Q: What surface of the target does this binder cover?

A: The target is the bacterial ribonuclease VapC. A helical minibinder of 92 residues lies across several of its helices and the adjoining loops, a surface of nonpolar patches bordered by charged side chains. Every complex here is a model, and every outcome is a prediction from those models, not a measurement.

Q: The target sequence is MSTHLVDANVLIALLIPDHEHHKAAESWAGGLAEEDLIASDSVVEGAFTRYAVRIGHRAAQVQYALRRVHEMPRWRFWPDVLPYADCDLATVRGHRQVTDSYLASLARHHGGRLTTFDRALAARFPDIVDLVGSGHPGK

The starting binder, our first reference, is MEEAERRLEKIIEEAERKLEKAEEEEEEYDDDEGDGFFSWFLLTIAILMVILAAIIEDMPPPLAKRARALIKAFEKLEERREERRKRKREEQ

The two are predicted to dock like this:
Amino acid sequence: MSTHLVDANVLIALLIPDHEHHKAAESWAGGLAEEDLIASDSVVEGAFTRYAVRIGHRAAQVQYALRRVHEMPRWRFWPDVLPYADCDLATVRGHRQVTDSYLASLARHHGGRLTTFDRALAARFPDIVDLVGSGHPGK
Amino acid sequence: MEEAERRLEKIIEEAERKLEKAEEEEEEYDDDEGDGFFSWFLLTIAILMVILAAIIEDMPPPLAKRARALIKAFEKLEERREERRKRKREEQ
């Protein structure tokens, strides 16, 4: 059994059905073992909320959707209990890599994995980060 | 507003296609591998039904009617699947 934290872009792609990368996120989820779980935290849910409001949804609608998703047995909400003083920032070279490194550290802290579309992030944490589309079928 | 309605219609059409596929594949011949993939496919549809339920009050009436039908049809599919999982456990 593995629990898979999704980064903000994967969460958005998974929950927004007309998103450009929705099919890739759906296919990734379809490859998970039956006993596996998907996780989110406040950081990625905050990014999802901002995106959903940006494209026209009311905040209350987003909250309703998140509450219902949290009730799904295959979903976990992970508290952001890892202090930044304790996460792995050794490979950070620029400010845009900070949040991704925190999420990888949080996944490790919870004994899970992180899923991303970002090849550079997967290369920085190859032991724990999975890239969407690795092992993609030829169709 | 026209852009928002087109996006809603696309979302509903995709949900209709996914549910139709799920109903067609419910009669999977090969249990183990199909059950695992099918289970996750159903989760993505469940998420979609939650999204539809969250925004249904803002839909024009024809789209809202289609969304309610999808949500109900998915509930029936989940009920049939839960009965099937129950029978498999009892056969162990």

How do they meet?

A: The binder's second helix runs from the target's Arg74 and Met72 to its Tyr64 and Gln61. The first helix meets target Pro17, Asp18 and Glu26, and the third reaches target Glu34.

Q: Each round makes substitutions in the binder and compares the result with the reference, the best design so far. Does Leu43Ile/Leu48Ile leave predicted binding unchanged?

A: Yes, essentially unchanged. Ile43 keeps the target's Arg74 but loses Met72, while Ile48 rests against target Pro17 as leucine does. Both sites seem to tolerate a similarly sized nonpolar side chain. The starting design remains the reference.

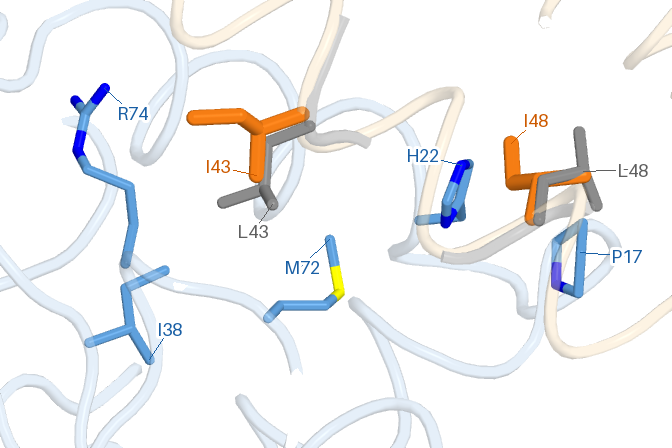
Leu43Ile/Leu48Ile near target Pro17, Met72 and Arg74, with old side chains gray, new ones orange and target residues blue. In every panel, a dashed line is a polar contact in that particular model; a bond that most other predictions lack is treated as absent in the text.

Q: How does Glu14Arg/Glu57Arg rate: helpful, harmful or neutral?

A: Harmful, by the prediction. In the first helix, Glu14 forms a salt bridge with target Lys23, though it also lies near the like-charged Glu26. Arg14 instead hydrogen bonds to the target's Pro17 backbone and touches His22. In the second helix, Arg57 finds no steady partner where Glu57 pairs with target Arg58. Losing the salt bridges is a plausible cause, but the two effects cannot be separated. Neither substitution is kept.

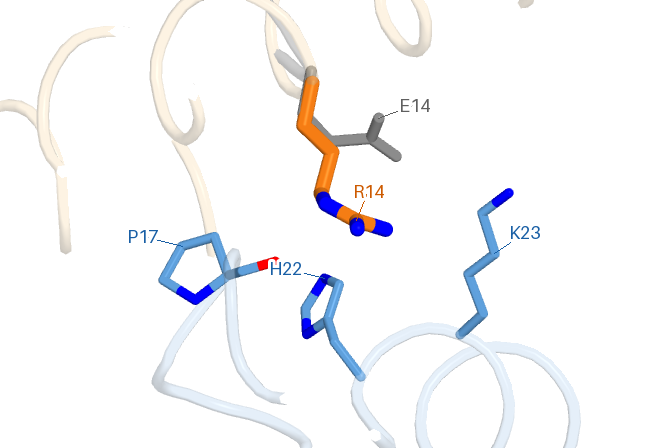
Glu14Arg with target Pro17, His22 and Lys23.

Q: Is this binder improved by Trp40Arg?

A: It appears so; predicted binding rises. Trp40, early in the second helix, lies against target Ala29, Leu32, Ile38, Arg74 and their neighbors, and hydrogen bonds to the backbone of Leu32 and Ala33. Arg40 only grazes target Gly30 and Leu32. Meanwhile, binder Leu43 gains target Ile38 and binder Ile51 gains target Leu15, though a few other contacts disappear. Removing the bulky ring may let the helix settle better, but the contacts do not clearly explain the gain. This variant becomes the reference.

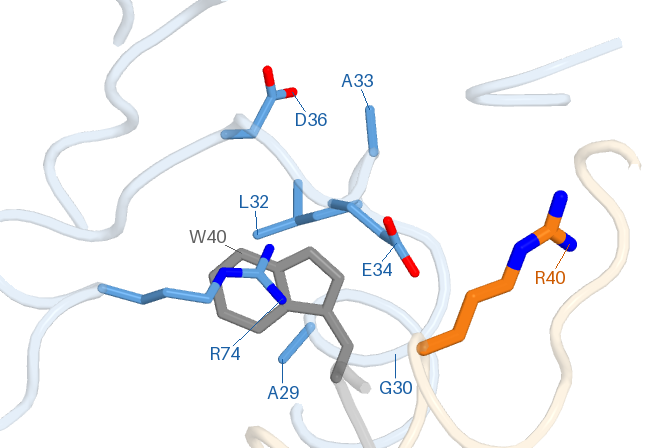
Trp40Arg with target Ala29, Gly30, Leu32 and Arg74.

Q: I need a binder at least as good as the reference. Does Val50Ala/Ala53Arg clear that bar?

A: No, it is predicted to fall far short. Midway along the second helix, Val50 touches target Ala65 and Arg68, whereas Ala50 touches Arg68 and Val69. Arg53 gives up alanine's contact with target Tyr64 and lies against Arg68. Less nonpolar bulk at one position and like charges meeting at the other could both be costly. The reference stays.

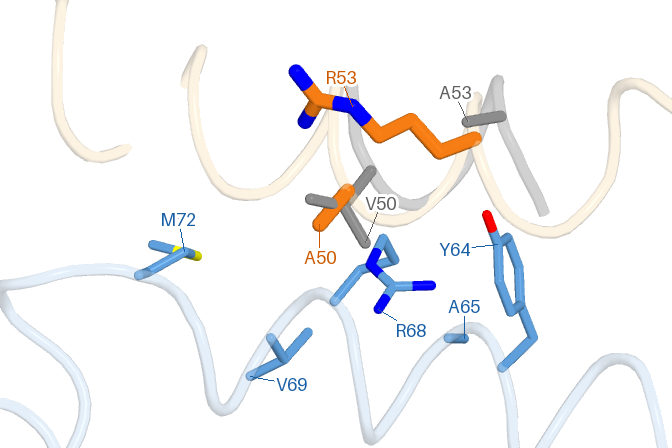
Val50Ala/Ala53Arg with target Tyr64, Ala65, Arg68 and Val69.

Q: Is predicted binding the same after Leu48Phe?

A: No, it goes down. The ring keeps leucine's contact with target Pro17 and adds His22, but binder Leu43 loses target Ile38 and binder Ala54 loses target Tyr64. Since isoleucine is tolerated here, the larger ring may be nudging the helix out of place. Leu48 stays.

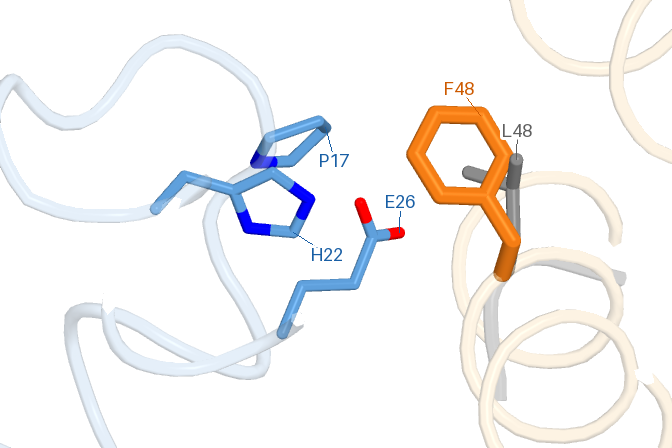
Leu48Phe with target Pro17, His22 and Glu26.

Q: Does Ile51Arg/Arg81Ala help, hurt or make no difference?

A: It hurts badly in the prediction. In the reference, Ile51 covers target Leu15 and Pro17, and Arg81, in the third helix, forms a salt bridge with target Glu34. The variant cannot be placed reliably on the target, so its contacts are unknown. Forcing a charge onto a nonpolar patch is a likely problem, though the loss of Arg81 could contribute. Both substitutions are dropped.

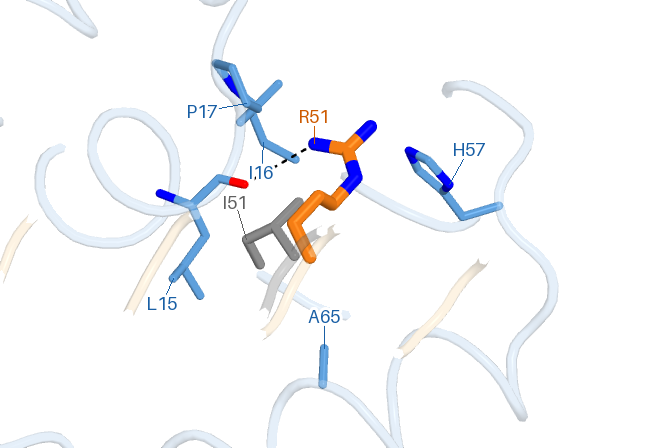
Ile51Arg with target Leu15, Pro17 and His57.

Q: Does Ser39Ala/Val50Ile make a better binder?

A: It appears to; modeled binding improves. Ala39 trades serine's hydrogen bond to target Glu34 for a simple contact, and its backbone hydrogen bonds to target Arg74. Ile50 keeps valine's partners, target Ala65 and Arg68, and extends to Val69 and Met72. Its extra carbon plausibly fills that patch better, though neither substitution can take the credit alone. Both enter the new reference.

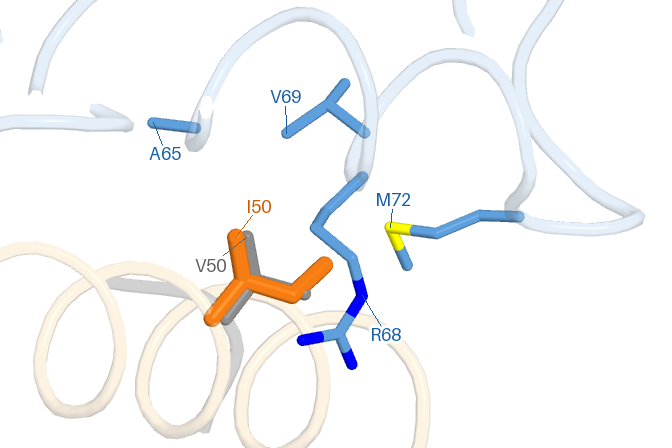
Val50Ile with target Ala65, Arg68, Val69 and Met72.

Q: Is Leu43Phe/Ala46Glu at least as good as that reference?

A: Yes, it is predicted to match it. Leu43 now touches only target Arg74, while Phe43 also reaches Ile38 and Met72. One helical turn along, Glu46 leans on target Met72, which alanine hardly reaches. The added contact brings no evident benefit, so the reference holds.

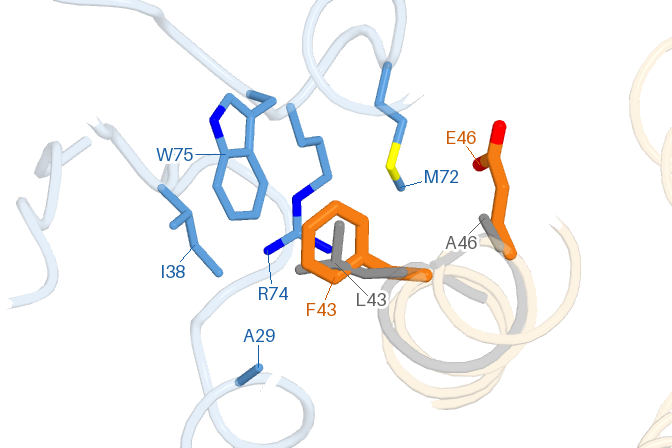
Leu43Phe/Ala46Glu with target Ile38, Met72 and Arg74.

Q: Does Ile55Leu leave binding where it is?

A: Yes, the prediction is about the same. Either side chain, late in the second helix, only brushes target His57 and Gln61, so its branching probably matters little. Ile55 stays.

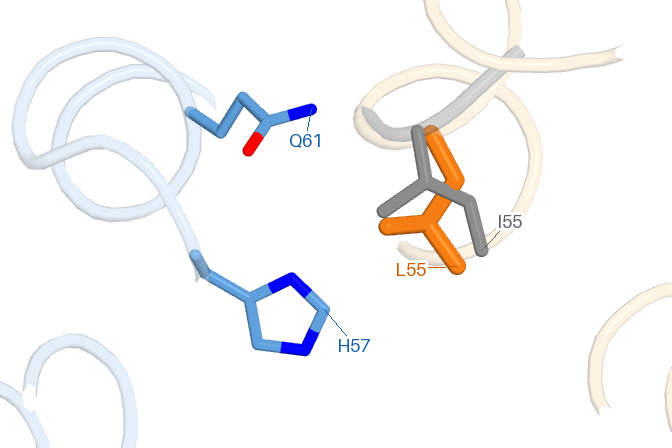
Ile55Leu with target His57 and Gln61.

Q: How would you rate Leu43Phe by itself?

A: Neutral, as predicted. The ring again adds target Ile38 and Met72 to leucine's contact with Arg74. This site seems roomy enough for an aromatic side chain without rewarding one. Leu43 is retained.

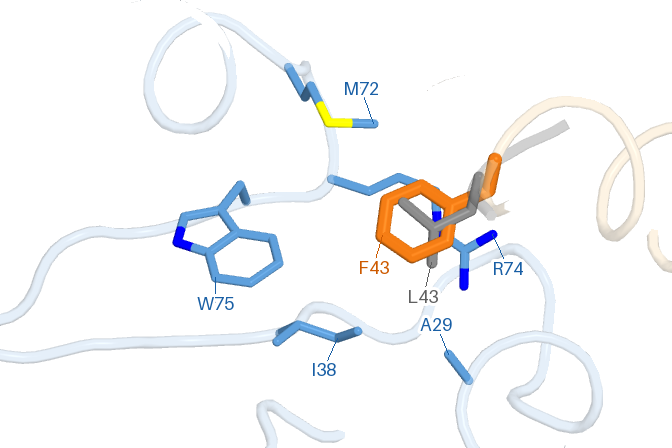
Leu43Phe with target Ile38, Met72 and Arg74.

Q: Is the binder improved by Glu3Lys/Arg81Phe?

A: It appears not; predicted binding hardly changes. Position 3, at the start of the first helix, has no steady target partner with either charge. Phe81 gives up the salt bridge to target Glu34 and gains nothing in its place. That bridge looks dispensable, which points toward Ile51Arg as the main trouble in the earlier pair. The reference is unchanged.

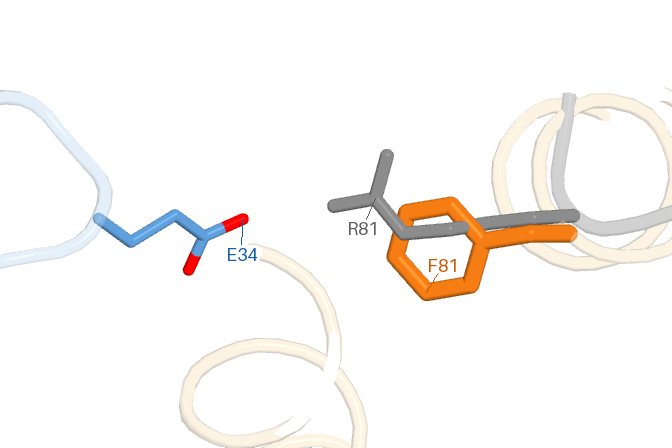
Arg81Phe with target Glu34.

Q: Does Lys18Asn/Ala46Leu meet the standard the reference sets?

A: No, its predicted binding is far weaker. Lys18, in the first helix, forms a salt bridge with target Glu26, which the shorter, neutral Asn18 scarcely reaches. Binder Glu14 also ends up near that same negative charge. Leu46 makes fuller contact with target Met72 than alanine does. Because position 46 accepts glutamate, the lost bridge is the likelier cause, though leucine is not cleared. Neither is carried forward.

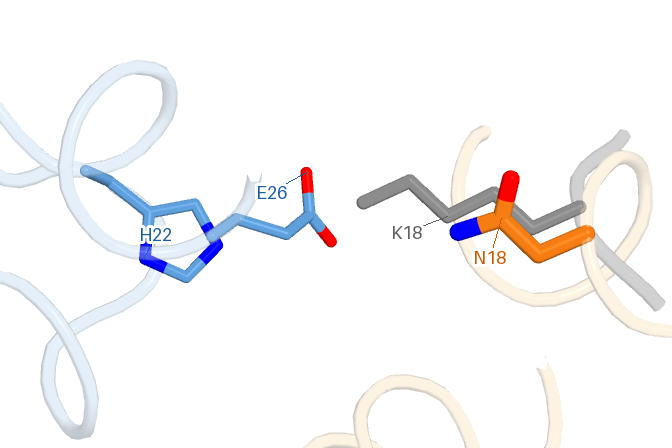
Lys18Asn with target His22 and Glu26.

Q: Does Ile50Tyr leave predicted binding unchanged?

A: No, it drops sharply. Tyr50 keeps target Arg68 and Met72 but loses isoleucine's contacts with Ala65 and Val69, and binder Ala53 comes away from target Tyr64. The long, flat ring probably cannot nestle where a compact branched side chain does. Ile50 stays.

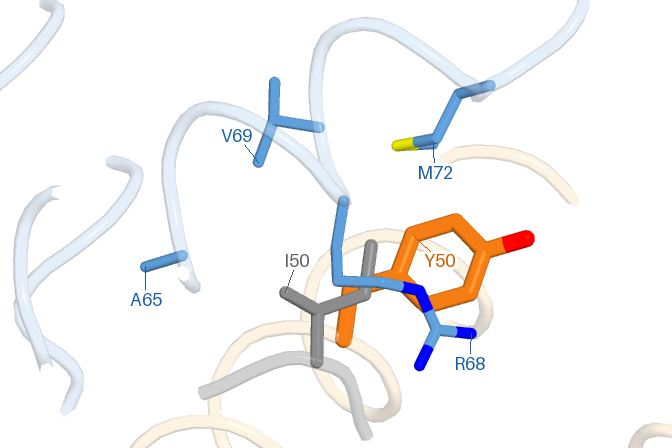
Ile50Tyr with target Ala65, Arg68, Val69 and Met72.

Q: Is Gly36Ser/Thr44Leu helpful, harmful or neutral?

A: Neutral in the model. Near the start of the second helix, Ser36 hydrogen bonds to target Glu34, which glycine just skims. Leu44 keeps threonine's contacts with target Glu26 and Ala29 and adds Gly30. Such additions may do little more than replace contacts with water. The reference stands.

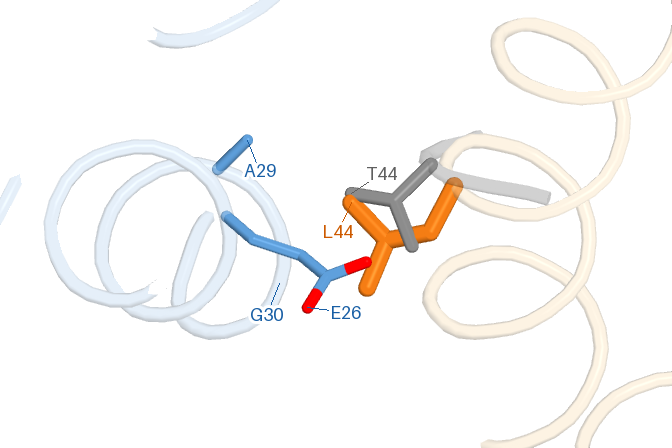
Thr44Leu with target Glu26, Ala29 and Gly30.

Q: Does Ile11Thr/Ala54Ile improve the binder?

A: It appears not; predicted binding worsens greatly. Thr11 loses isoleucine's hold on target Pro17 and Asp18. Ala54 sits against target Tyr64, with its backbone hydrogen bonded to Gln61, whereas Ile54 meets Leu15, His57 and Ala65 instead. Along the same helix, binder Ile47 loses target Met72 and binder Leu48 loses target Pro17. Extra bulk may displace the helix while threonine loosens its neighbor, but the blame cannot be divided. Both are discarded.

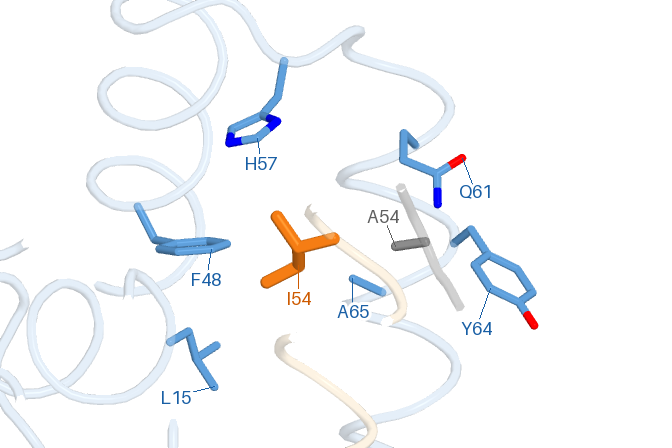
Ala54Ile with target Leu15, His57, Gln61, Tyr64 and Ala65.

Q: Does Ile51Phe/Asp58Thr hold up against the reference?

A: Yes, the two are predicted to be about level. Phe51 keeps target Pro17 and exchanges Leu15 for His57, while binder Ile47 picks up Leu15. Thr58 loses aspartate's salt bridge to target Arg58 but preserves the hydrogen bond to Gln61. The nonpolar patch stays covered, which may explain the tolerance. The reference is kept.

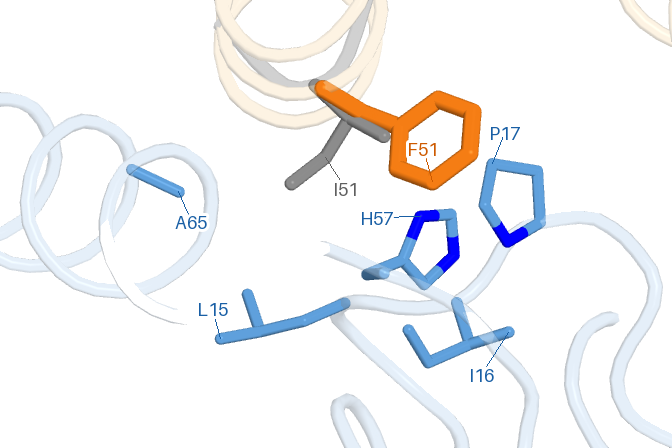
Ile51Phe with target Leu15, Pro17 and His57.

Q: Is binding unaffected by Ile47Gln?

A: No, it is predicted to go down. Gln47 retains isoleucine's contacts with target Leu14 and Met72 and adds Leu15. Those partners are all nonpolar, so the amide probably sheds water without finding hydrogen bonds in return. Ile47 stays.

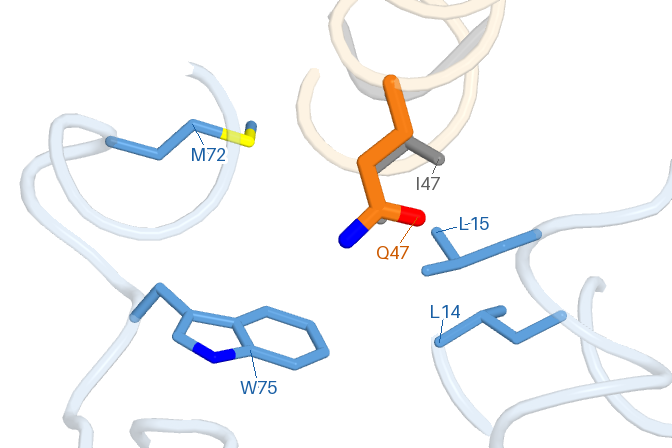
Ile47Gln with target Leu14, Leu15 and Met72.

Q: Which design is best overall?

A: The one carrying Ser39Ala/Trp40Arg/Val50Ile. It is predicted to bind far better than the start, with a confidently modeled interface.

Its sequence is MEEAERRLEKIIEEAERKLEKAEEEEEEYDDDEGDGFFARFLLTIAILMIILAAIIEDMPPPLAKRARALIKAFEKLEERREERRKRKREEQ

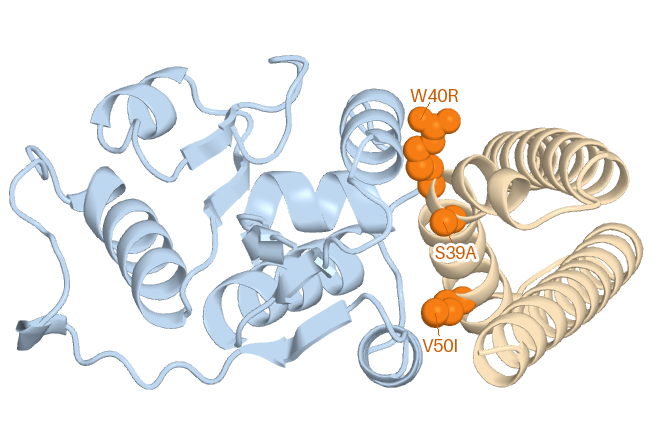
The final complex, with the target pale blue, the binder pale orange and the side chains of Ser39Ala/Trp40Arg/Val50Ile as orange spheres.

Q: What does this target want from a binder?

A: The predictions favor a closely fitted nonpolar face on the binder's second helix. That means isoleucine at 50 against target Ala65, Arg68, Val69 and Met72, a nonpolar residue at 47 against Leu14 and Met72, and leucine or isoleucine at 48 against Pro17. Position 51, over target Leu15 and Pro17, takes isoleucine or phenylalanine. At 40, arginine is preferred to tryptophan, and alanine suits 39, at least alongside Ile50.

Paired substitutions suggest, less firmly, keeping small residues at binder positions 53 and 54 beside target Tyr64, Ile11 against target Pro17 and Asp18, and Lys18 opposite target Glu26. Binder positions 43, 44, 55 and 81 look more forgiving.

The predictions disfavor aromatic rings at 48 and 50, polar or charged groups at 47 and probably 51, and reversing the charges of Glu14 and Glu57 together. Extra contacts alone are no guide, and modeled binding seems to depend more on side chains whose size and polarity suit the surface beneath them.